A binder for this site on small ribosomal subunit protein bS6 had to cover exposed aliphatic and aromatic side chains while accommodating the charged and polar groups scattered among them. That mixed surface spanned a β-sheet, a neighbouring loop and a helix. All structures and binding effects described here were computed, not measured.

Target sequence: MALYELGLVLTPDLEDEAREAFIGELKQLLATQGATIVKEDVWGKRTLAYPIRHKREGYYLFWQFEAPGTAVAPLEYKLRLSDEVLRYLTLNLDRELRRARKLSAARAAQQAAKAAEQGTEAVPAPAAGEVGASPTEEA

Starting minibinder: DNYEREIERVAAEAFSDPDVAKEVARFAIKMYEKARDMGMPLEMFKEFLRRYFEIYGRLLRKALAQ

This is the structural model for those sequences.
């Protein structure tokens, strides 16, 4: 079980009923894969920064969902095959958190070694609570 | 304006520790490059980012408390 975020951009050409039916299909697919949507953010039609498949607008929807890792491939396969979808992005939020913690620990160790070499105490290891590790994820 | 500076400003609003905000901003800039591939305008990404920091910051605090 991991926490995921799906960013979804749908074609602006769908009528409301067709769009809701497609979204329902995706929710049903996630449910059959053992997923639970924990947050849904509907942003609606927005102007795209550049045309995608000759569309100048896209309908934006974001889901946070908990699922086994096996749920992502069927979801993305459905999205890739769907003419309703202009773009999508799936993030594993738990993996991104782990990567951020690892980088933060490596930076703290590097800074401690650098401070010891220079003989100057600079910054101790990040304090608990307020450490937002600065995750780095290459696209 | 420079999207990197705008994203750094959003991170600074969400995280009071300047070193944390800077590292988070580096991550967010890479995320914006992906979001741009989704066609997302910068202003929309900034809205998304504020929401993401709310959730991501809580996960980080929980994980680091252990």

The 66-residue binder met the target through helices 2 and 3 and the loop joining them. Each round modified the running best, initially the starting design.

## Round 1: Met44Glu

Met44, in the binder's helix 3, lay against target residues Trp43, Arg46, Tyr60 and Phe62. With Met44Glu, predicted affinity was lower, and the mutation was dropped. No reliable binding geometry emerged, but a carboxylate probably replaced methionine poorly against the aromatic rings.

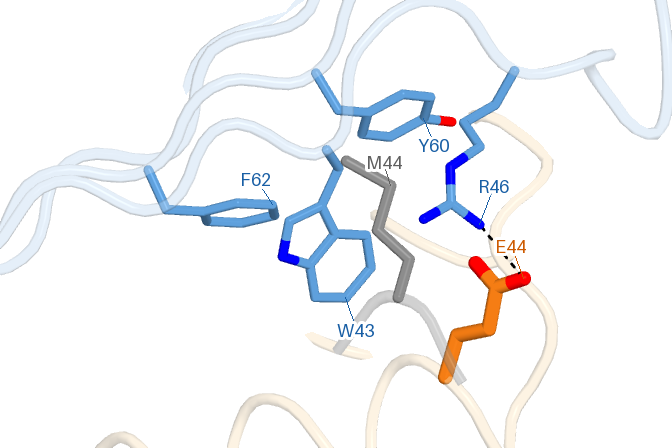
Met44Glu beside target Trp43, Arg46, Tyr60 and Phe62, with the old side chain gray, the new one orange and target residues blue. In every panel, a dashed line is a polar contact in that particular model; a bond that most other predictions lack is treated as absent in the text.

## Round 2: Pro41Gly + Met44Asp

Binder loop residue Pro41 rested on target Ala49, and Met44 on the aromatic cluster. Pro41Gly + Met44Asp left predicted binding about unchanged and was not kept. The binder shifted, Gly41 only grazed Ala49, and Asp44 touched target Trp43 and formed a salt bridge with Arg46. That charge pair or a more flexible loop may have offset the lost packing.

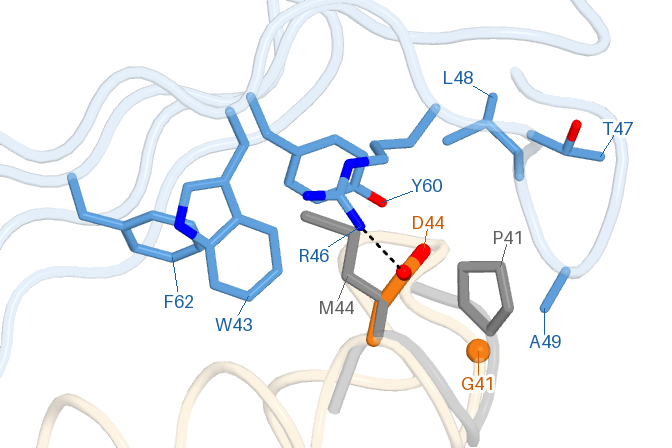
Pro41Gly + Met44Asp with target Trp43, Arg46, Ala49, Tyr60 and Phe62.

## Round 3: Met44Ile + Glu47Asn

Met44Ile + Glu47Asn changed the same methionine and its helix 3 neighbour, which touched target Trp43 and paired with Arg46. The variant was predicted to bind worse and was discarded. It could not be placed confidently, so contacts offered no explanation.

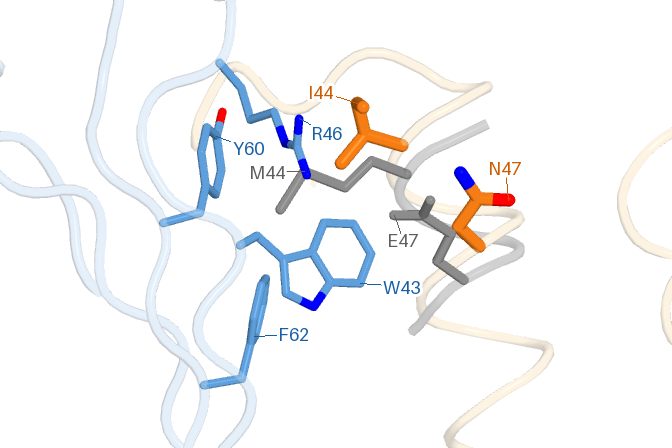
Met44Ile + Glu47Asn near target Trp43, Arg46, Tyr60 and Phe62.

## Round 4: Gly39Thr + Met44Trp

In the binder's loop, Gly39 made backbone hydrogen bonds to target Ala49 and Tyr60, a ring Met44 also touched. Gly39Thr + Met44Trp gave a poorer predicted binder with no dependable pose, and was set aside. Threonine may have strained the turn, or tryptophan crowded the cluster.

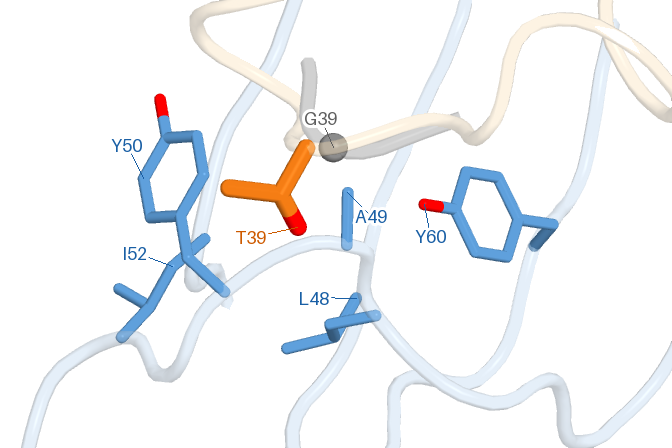
Gly39Thr with target Leu48, Ala49, Tyr50 and Tyr60.

## Round 5: Met44Tyr + Arg51Tyr

Met44Tyr + Arg51Tyr replaced two helix 3 residues that touched target Trp43; Arg51 also formed a salt bridge with target Asp41. The pair was predicted to weaken binding, leaving the start as the running best. Placement was uncertain, although added bulk and the lost charge pair were plausible causes.

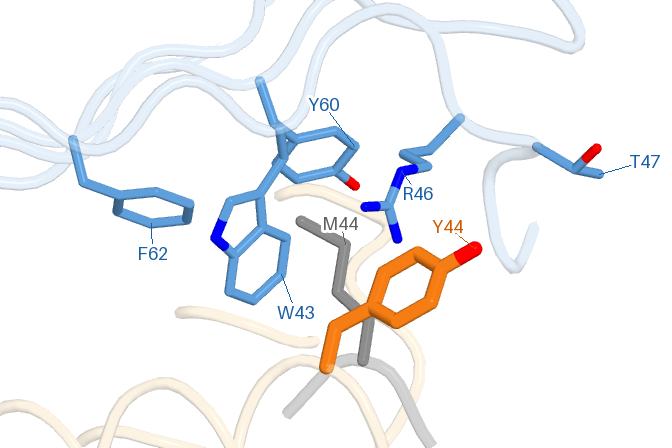
Met44Tyr among target Trp43, Arg46, Tyr60 and Phe62.

## Round 6: Glu23Val + Pro41Gly

Binder Glu23, in helix 2, paired with target Arg107, while Pro41 met target Ala49. Glu23Val + Pro41Gly was predicted to bind better and became the running best. The binder shifted, with Val23 against target Leu103 and Gly41 scarcely reaching Ala49. Nonpolar contact may have suited this helix better than an exposed salt bridge, though neither mutation was tested alone.

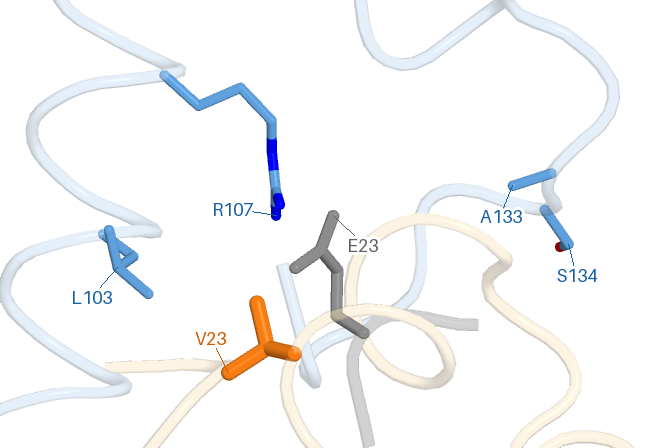
Glu23Val with target Leu103 and Arg107.

## Round 7: Lys22Ser + Tyr52Asn

Lys22, in binder helix 2, had no steady partner, and Tyr52, in helix 3, leaned on target Leu93. Predicted affinity was much higher with Lys22Ser + Tyr52Asn, and both were carried forward.

Ser22 brushed target Ser104, while Asn52 hydrogen-bonded to target Lys39 and Gln64. Binder Val23, Phe27 and Gly39 gained contacts with target Arg101, Leu97 and Tyr50, respectively, although binder Leu60 loosened from Leu97. A compact amide plausibly matched this polar part of the sheet and let the binder settle, but the credit belonged to the pair.

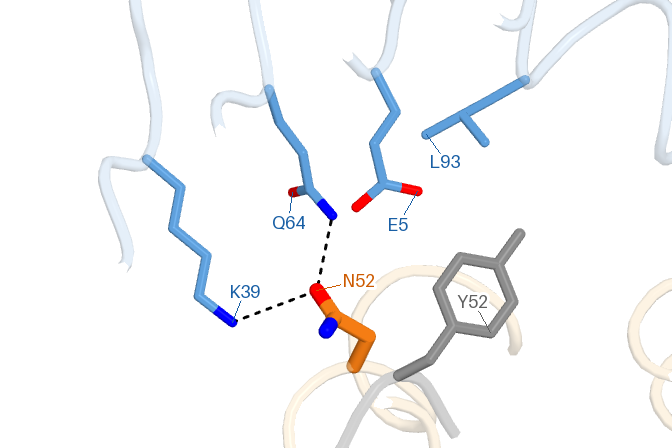
Tyr52Asn amid target Glu5, Lys39, Gln64 and Leu93.

## Round 8: Met44Val + Glu47Met

Binder Met44 now touched target Trp43, Arg46 and Tyr60, and Glu47 only Trp43. Met44Val + Glu47Met was far less likely to bind, by the model, and was rejected. Both new side chains reached only Trp43, and binder Met38 lost its backbone hydrogen bond to Tyr60. Valine was probably too short to span the cluster, with no charge pair to compensate.

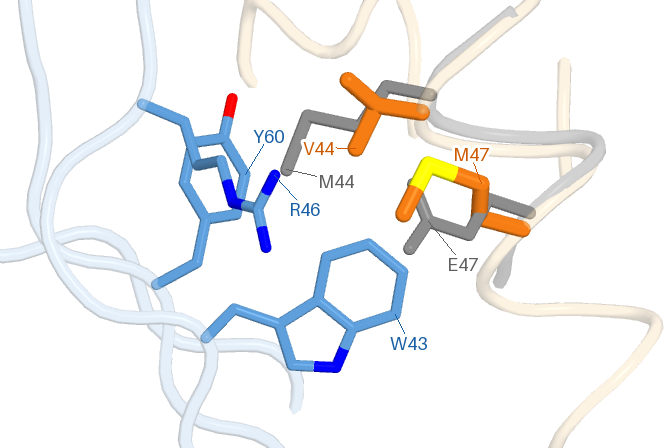
Met44Val + Glu47Met beside target Trp43, Arg46 and Tyr60.

## Round 9: Tyr56Trp + Leu60Asp

In binder helix 3, Tyr56 hydrogen-bonded to target Glu5 and covered Leu93, while Leu60 skimmed target Leu97 and Arg101. Tyr56Trp + Leu60Asp was predicted to weaken binding greatly and was dropped. Asp60 paired with Arg101, but Trp56 hardly touched Leu93 or Leu97. Losing tyrosine's hydroxyl and fit may have outweighed the salt bridge; aspartate also tends to destabilize helices.

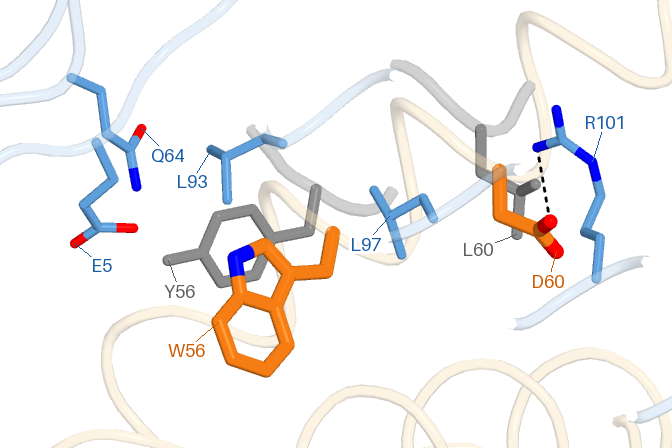
Tyr56Trp + Leu60Asp with target Glu5, Leu93, Leu97 and Arg101.

## Round 10: Ser22Thr + Lys34Ile

Along binder helix 2, Ser22 grazed target Ser104 and Lys34 lay on target Leu89. Ser22Thr + Lys34Ile lowered predicted affinity and was not retained. Both contacts persisted and binder Tyr56 gained one with target Leu97, so the contacts did not explain the decline.

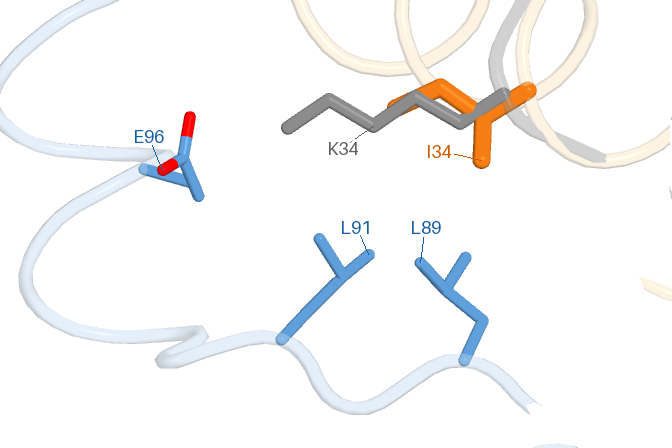
Lys34Ile near target Leu89, Leu91 and Glu96.

## Round 11: Ser22Asn + Glu47Gln

Ser22Asn + Glu47Gln put amides at the binder positions facing target Ser104 and Trp43. Predicted affinity held about level, and the running best stood. Asn22 hydrogen-bonded to Ser104, and Gln47 stayed on Trp43. The new bond perhaps merely replaced one with water.

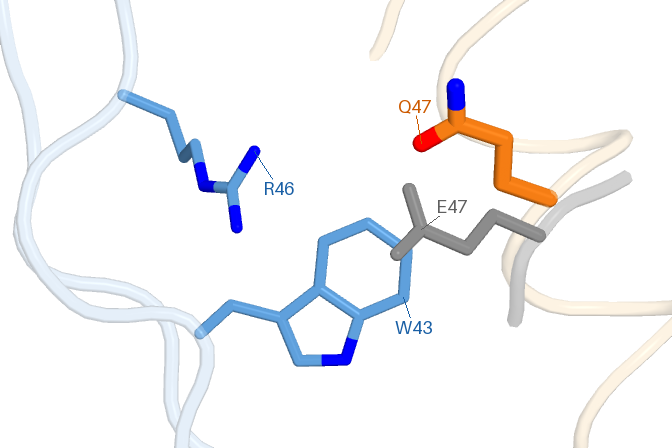
Glu47Gln with target Trp43 and Arg46.

## Round 12: Glu8Arg + Ile55Thr

Binder Glu8, in helix 1, lacked a stable target contact; Ile55, in helix 3, sat against target Lys39 and Gln64. Glu8Arg + Ile55Thr made a better predicted binder, the new running best.

Thr55 kept touching Gln64 and added a hydrogen bond to it. Binder Arg26 gained contacts with target Leu103 and Ser104, as did binder Tyr56 with target Leu97. A hydroxyl likely suited the polar patch, although Arg8, still without a partner, could have helped indirectly.

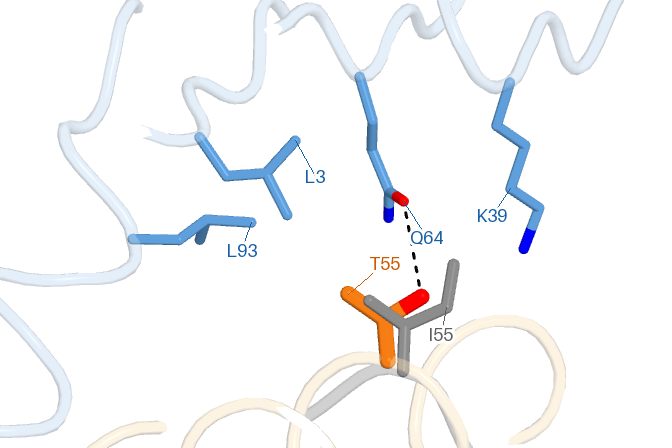
Ile55Thr among target Leu3, Lys39, Gln64 and Leu93.

## Round 13: Glu47Ile

Glu47Ile removed the charge from a binder side chain lying on target Trp43. Predicted binding was essentially the same, and glutamate was retained. Isoleucine also rested on the ring, suggesting that this contact did not need an acid.

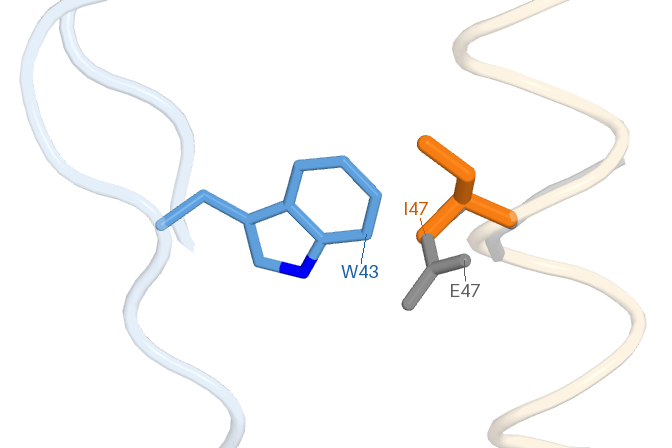
Glu47Ile beside target Trp43.

## Round 14: Arg26Lys + Met44Ile

Arg26, in binder helix 2, touched target Ala100 and Leu103 and hydrogen-bonded to Ser104, close to Arg107. Binder Met44 still spanned target Trp43, Arg46 and Tyr60. Arg26Lys + Met44Ile was predicted to bind far worse and was discarded. Lys26 kept only the like-charge proximity to Arg107, and Ile44 reached only Trp43. Lost packing at either site could have been responsible.

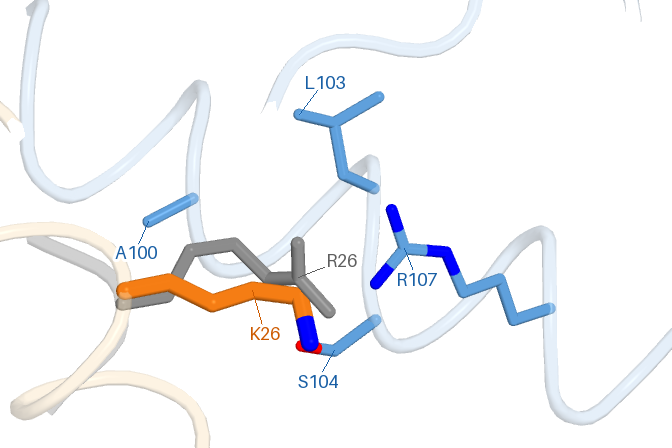
Arg26Lys with target Ala100, Leu103, Ser104 and Arg107.

## Round 15: Thr55Met

Thr55Met replaced the binder threonine that hydrogen-bonded to target Gln64. Predicted affinity was lower, so threonine stayed. Methionine touched target Gln64 and Leu93 without that bond, and binder Tyr56 lost contact with target Leu97. Here a small polar partner seemed worth more than extra nonpolar surface.

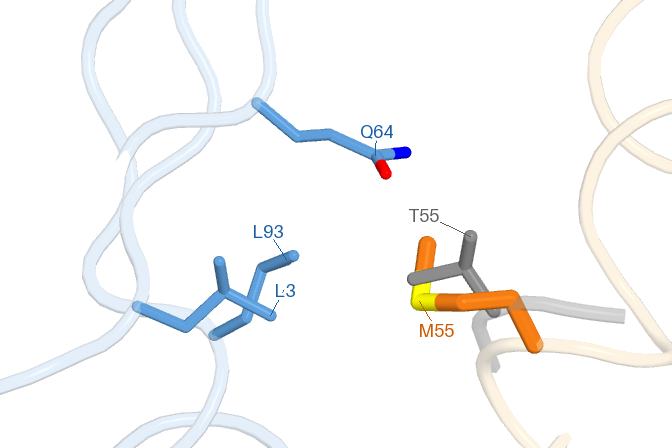
Thr55Met near target Leu3, Gln64 and Leu93.

## Round 16: Leu60Ala

Leu60, late in binder helix 3, rested against target Leu97. Leu60Ala was predicted to strengthen binding and joined the running best.

Alanine only skimmed Leu97, but binder Lys62 gained a salt bridge with target Asp94, and binder Ala63 met target Arg98 and Arg101. The smaller side chain probably let the helix end approach more closely, outweighing losses elsewhere, including binder Arg26's hydrogen bond to target Ser104.

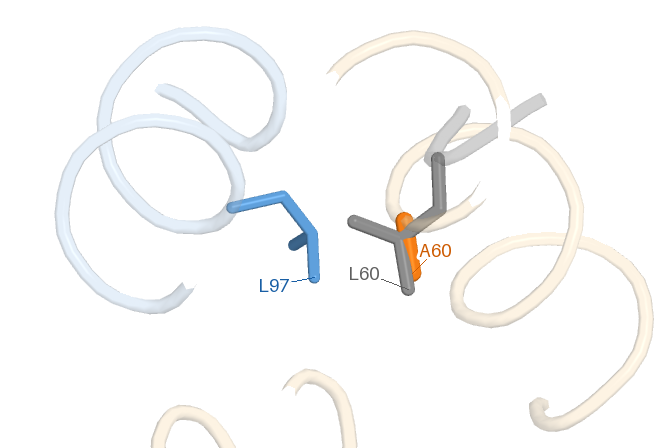
Leu60Ala beside target Leu97.

## Round 17: Arg26Glu + Arg36Gln

In binder helix 2, Arg26 lay on target Ala100 and Leu103 near Arg107, and Arg36 made a backbone hydrogen bond to target Tyr50. Arg26Glu + Arg36Gln was about as likely to bind, by the model, and was not adopted. Glu26 preserved the packing and paired with Arg107, while Gln36 kept the backbone bond. Packing may have mattered more than charge at position 26.

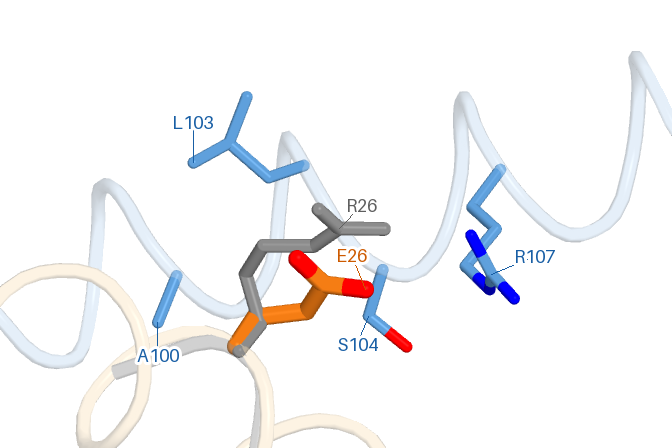
Arg26Glu with target Ala100, Leu103, Ser104 and Arg107.

## What the predictions favored

The overall best came from round 16 and carried Glu8Arg + Lys22Ser + Glu23Val + Pro41Gly + Tyr52Asn + Ile55Thr + Leu60Ala. Its predicted affinity was far higher than the start's, with a confidently modelled interface.

Final sequence: DNYEREIRRVAAEAFSDPDVASVVARFAIKMYEKARDMGMGLEMFKEFLRRNFETYGRLARKALAQ

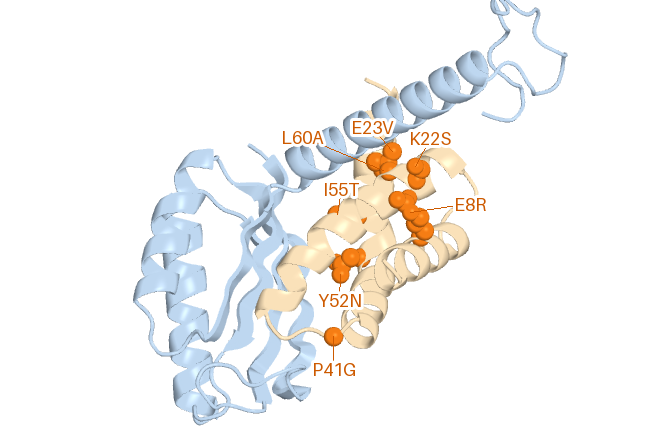
The final complex, with the target pale blue, the binder pale orange and side chains differing from the start as orange spheres.

On the target's sheet and loop, the predictions favored flexible nonpolar side chains beside backbone hydrogen bonds. Binder Met38 covered target Val9 and Leu89, binder Met40, Met44 and Phe48 met the aromatic cluster, and binder residues 36 to 39 supplied the bonds. The target's polar patch of Glu5, Lys39 and Gln64 was best served by hydrogen-bonding partners: binder Asn52, Thr55 and Tyr56.

Along the target's helix, the preferred binder had nonpolar Val23 and Phe27, a side chain that maintained packing at 26, and a small alanine at 60. Binder position 47 was comparatively tolerant. The predictions argued against branched or aromatic replacements for Met44, larger nonpolar residues at 55, and combining tryptophan at 56 with aspartate at 60, although much of that evidence came from paired mutations.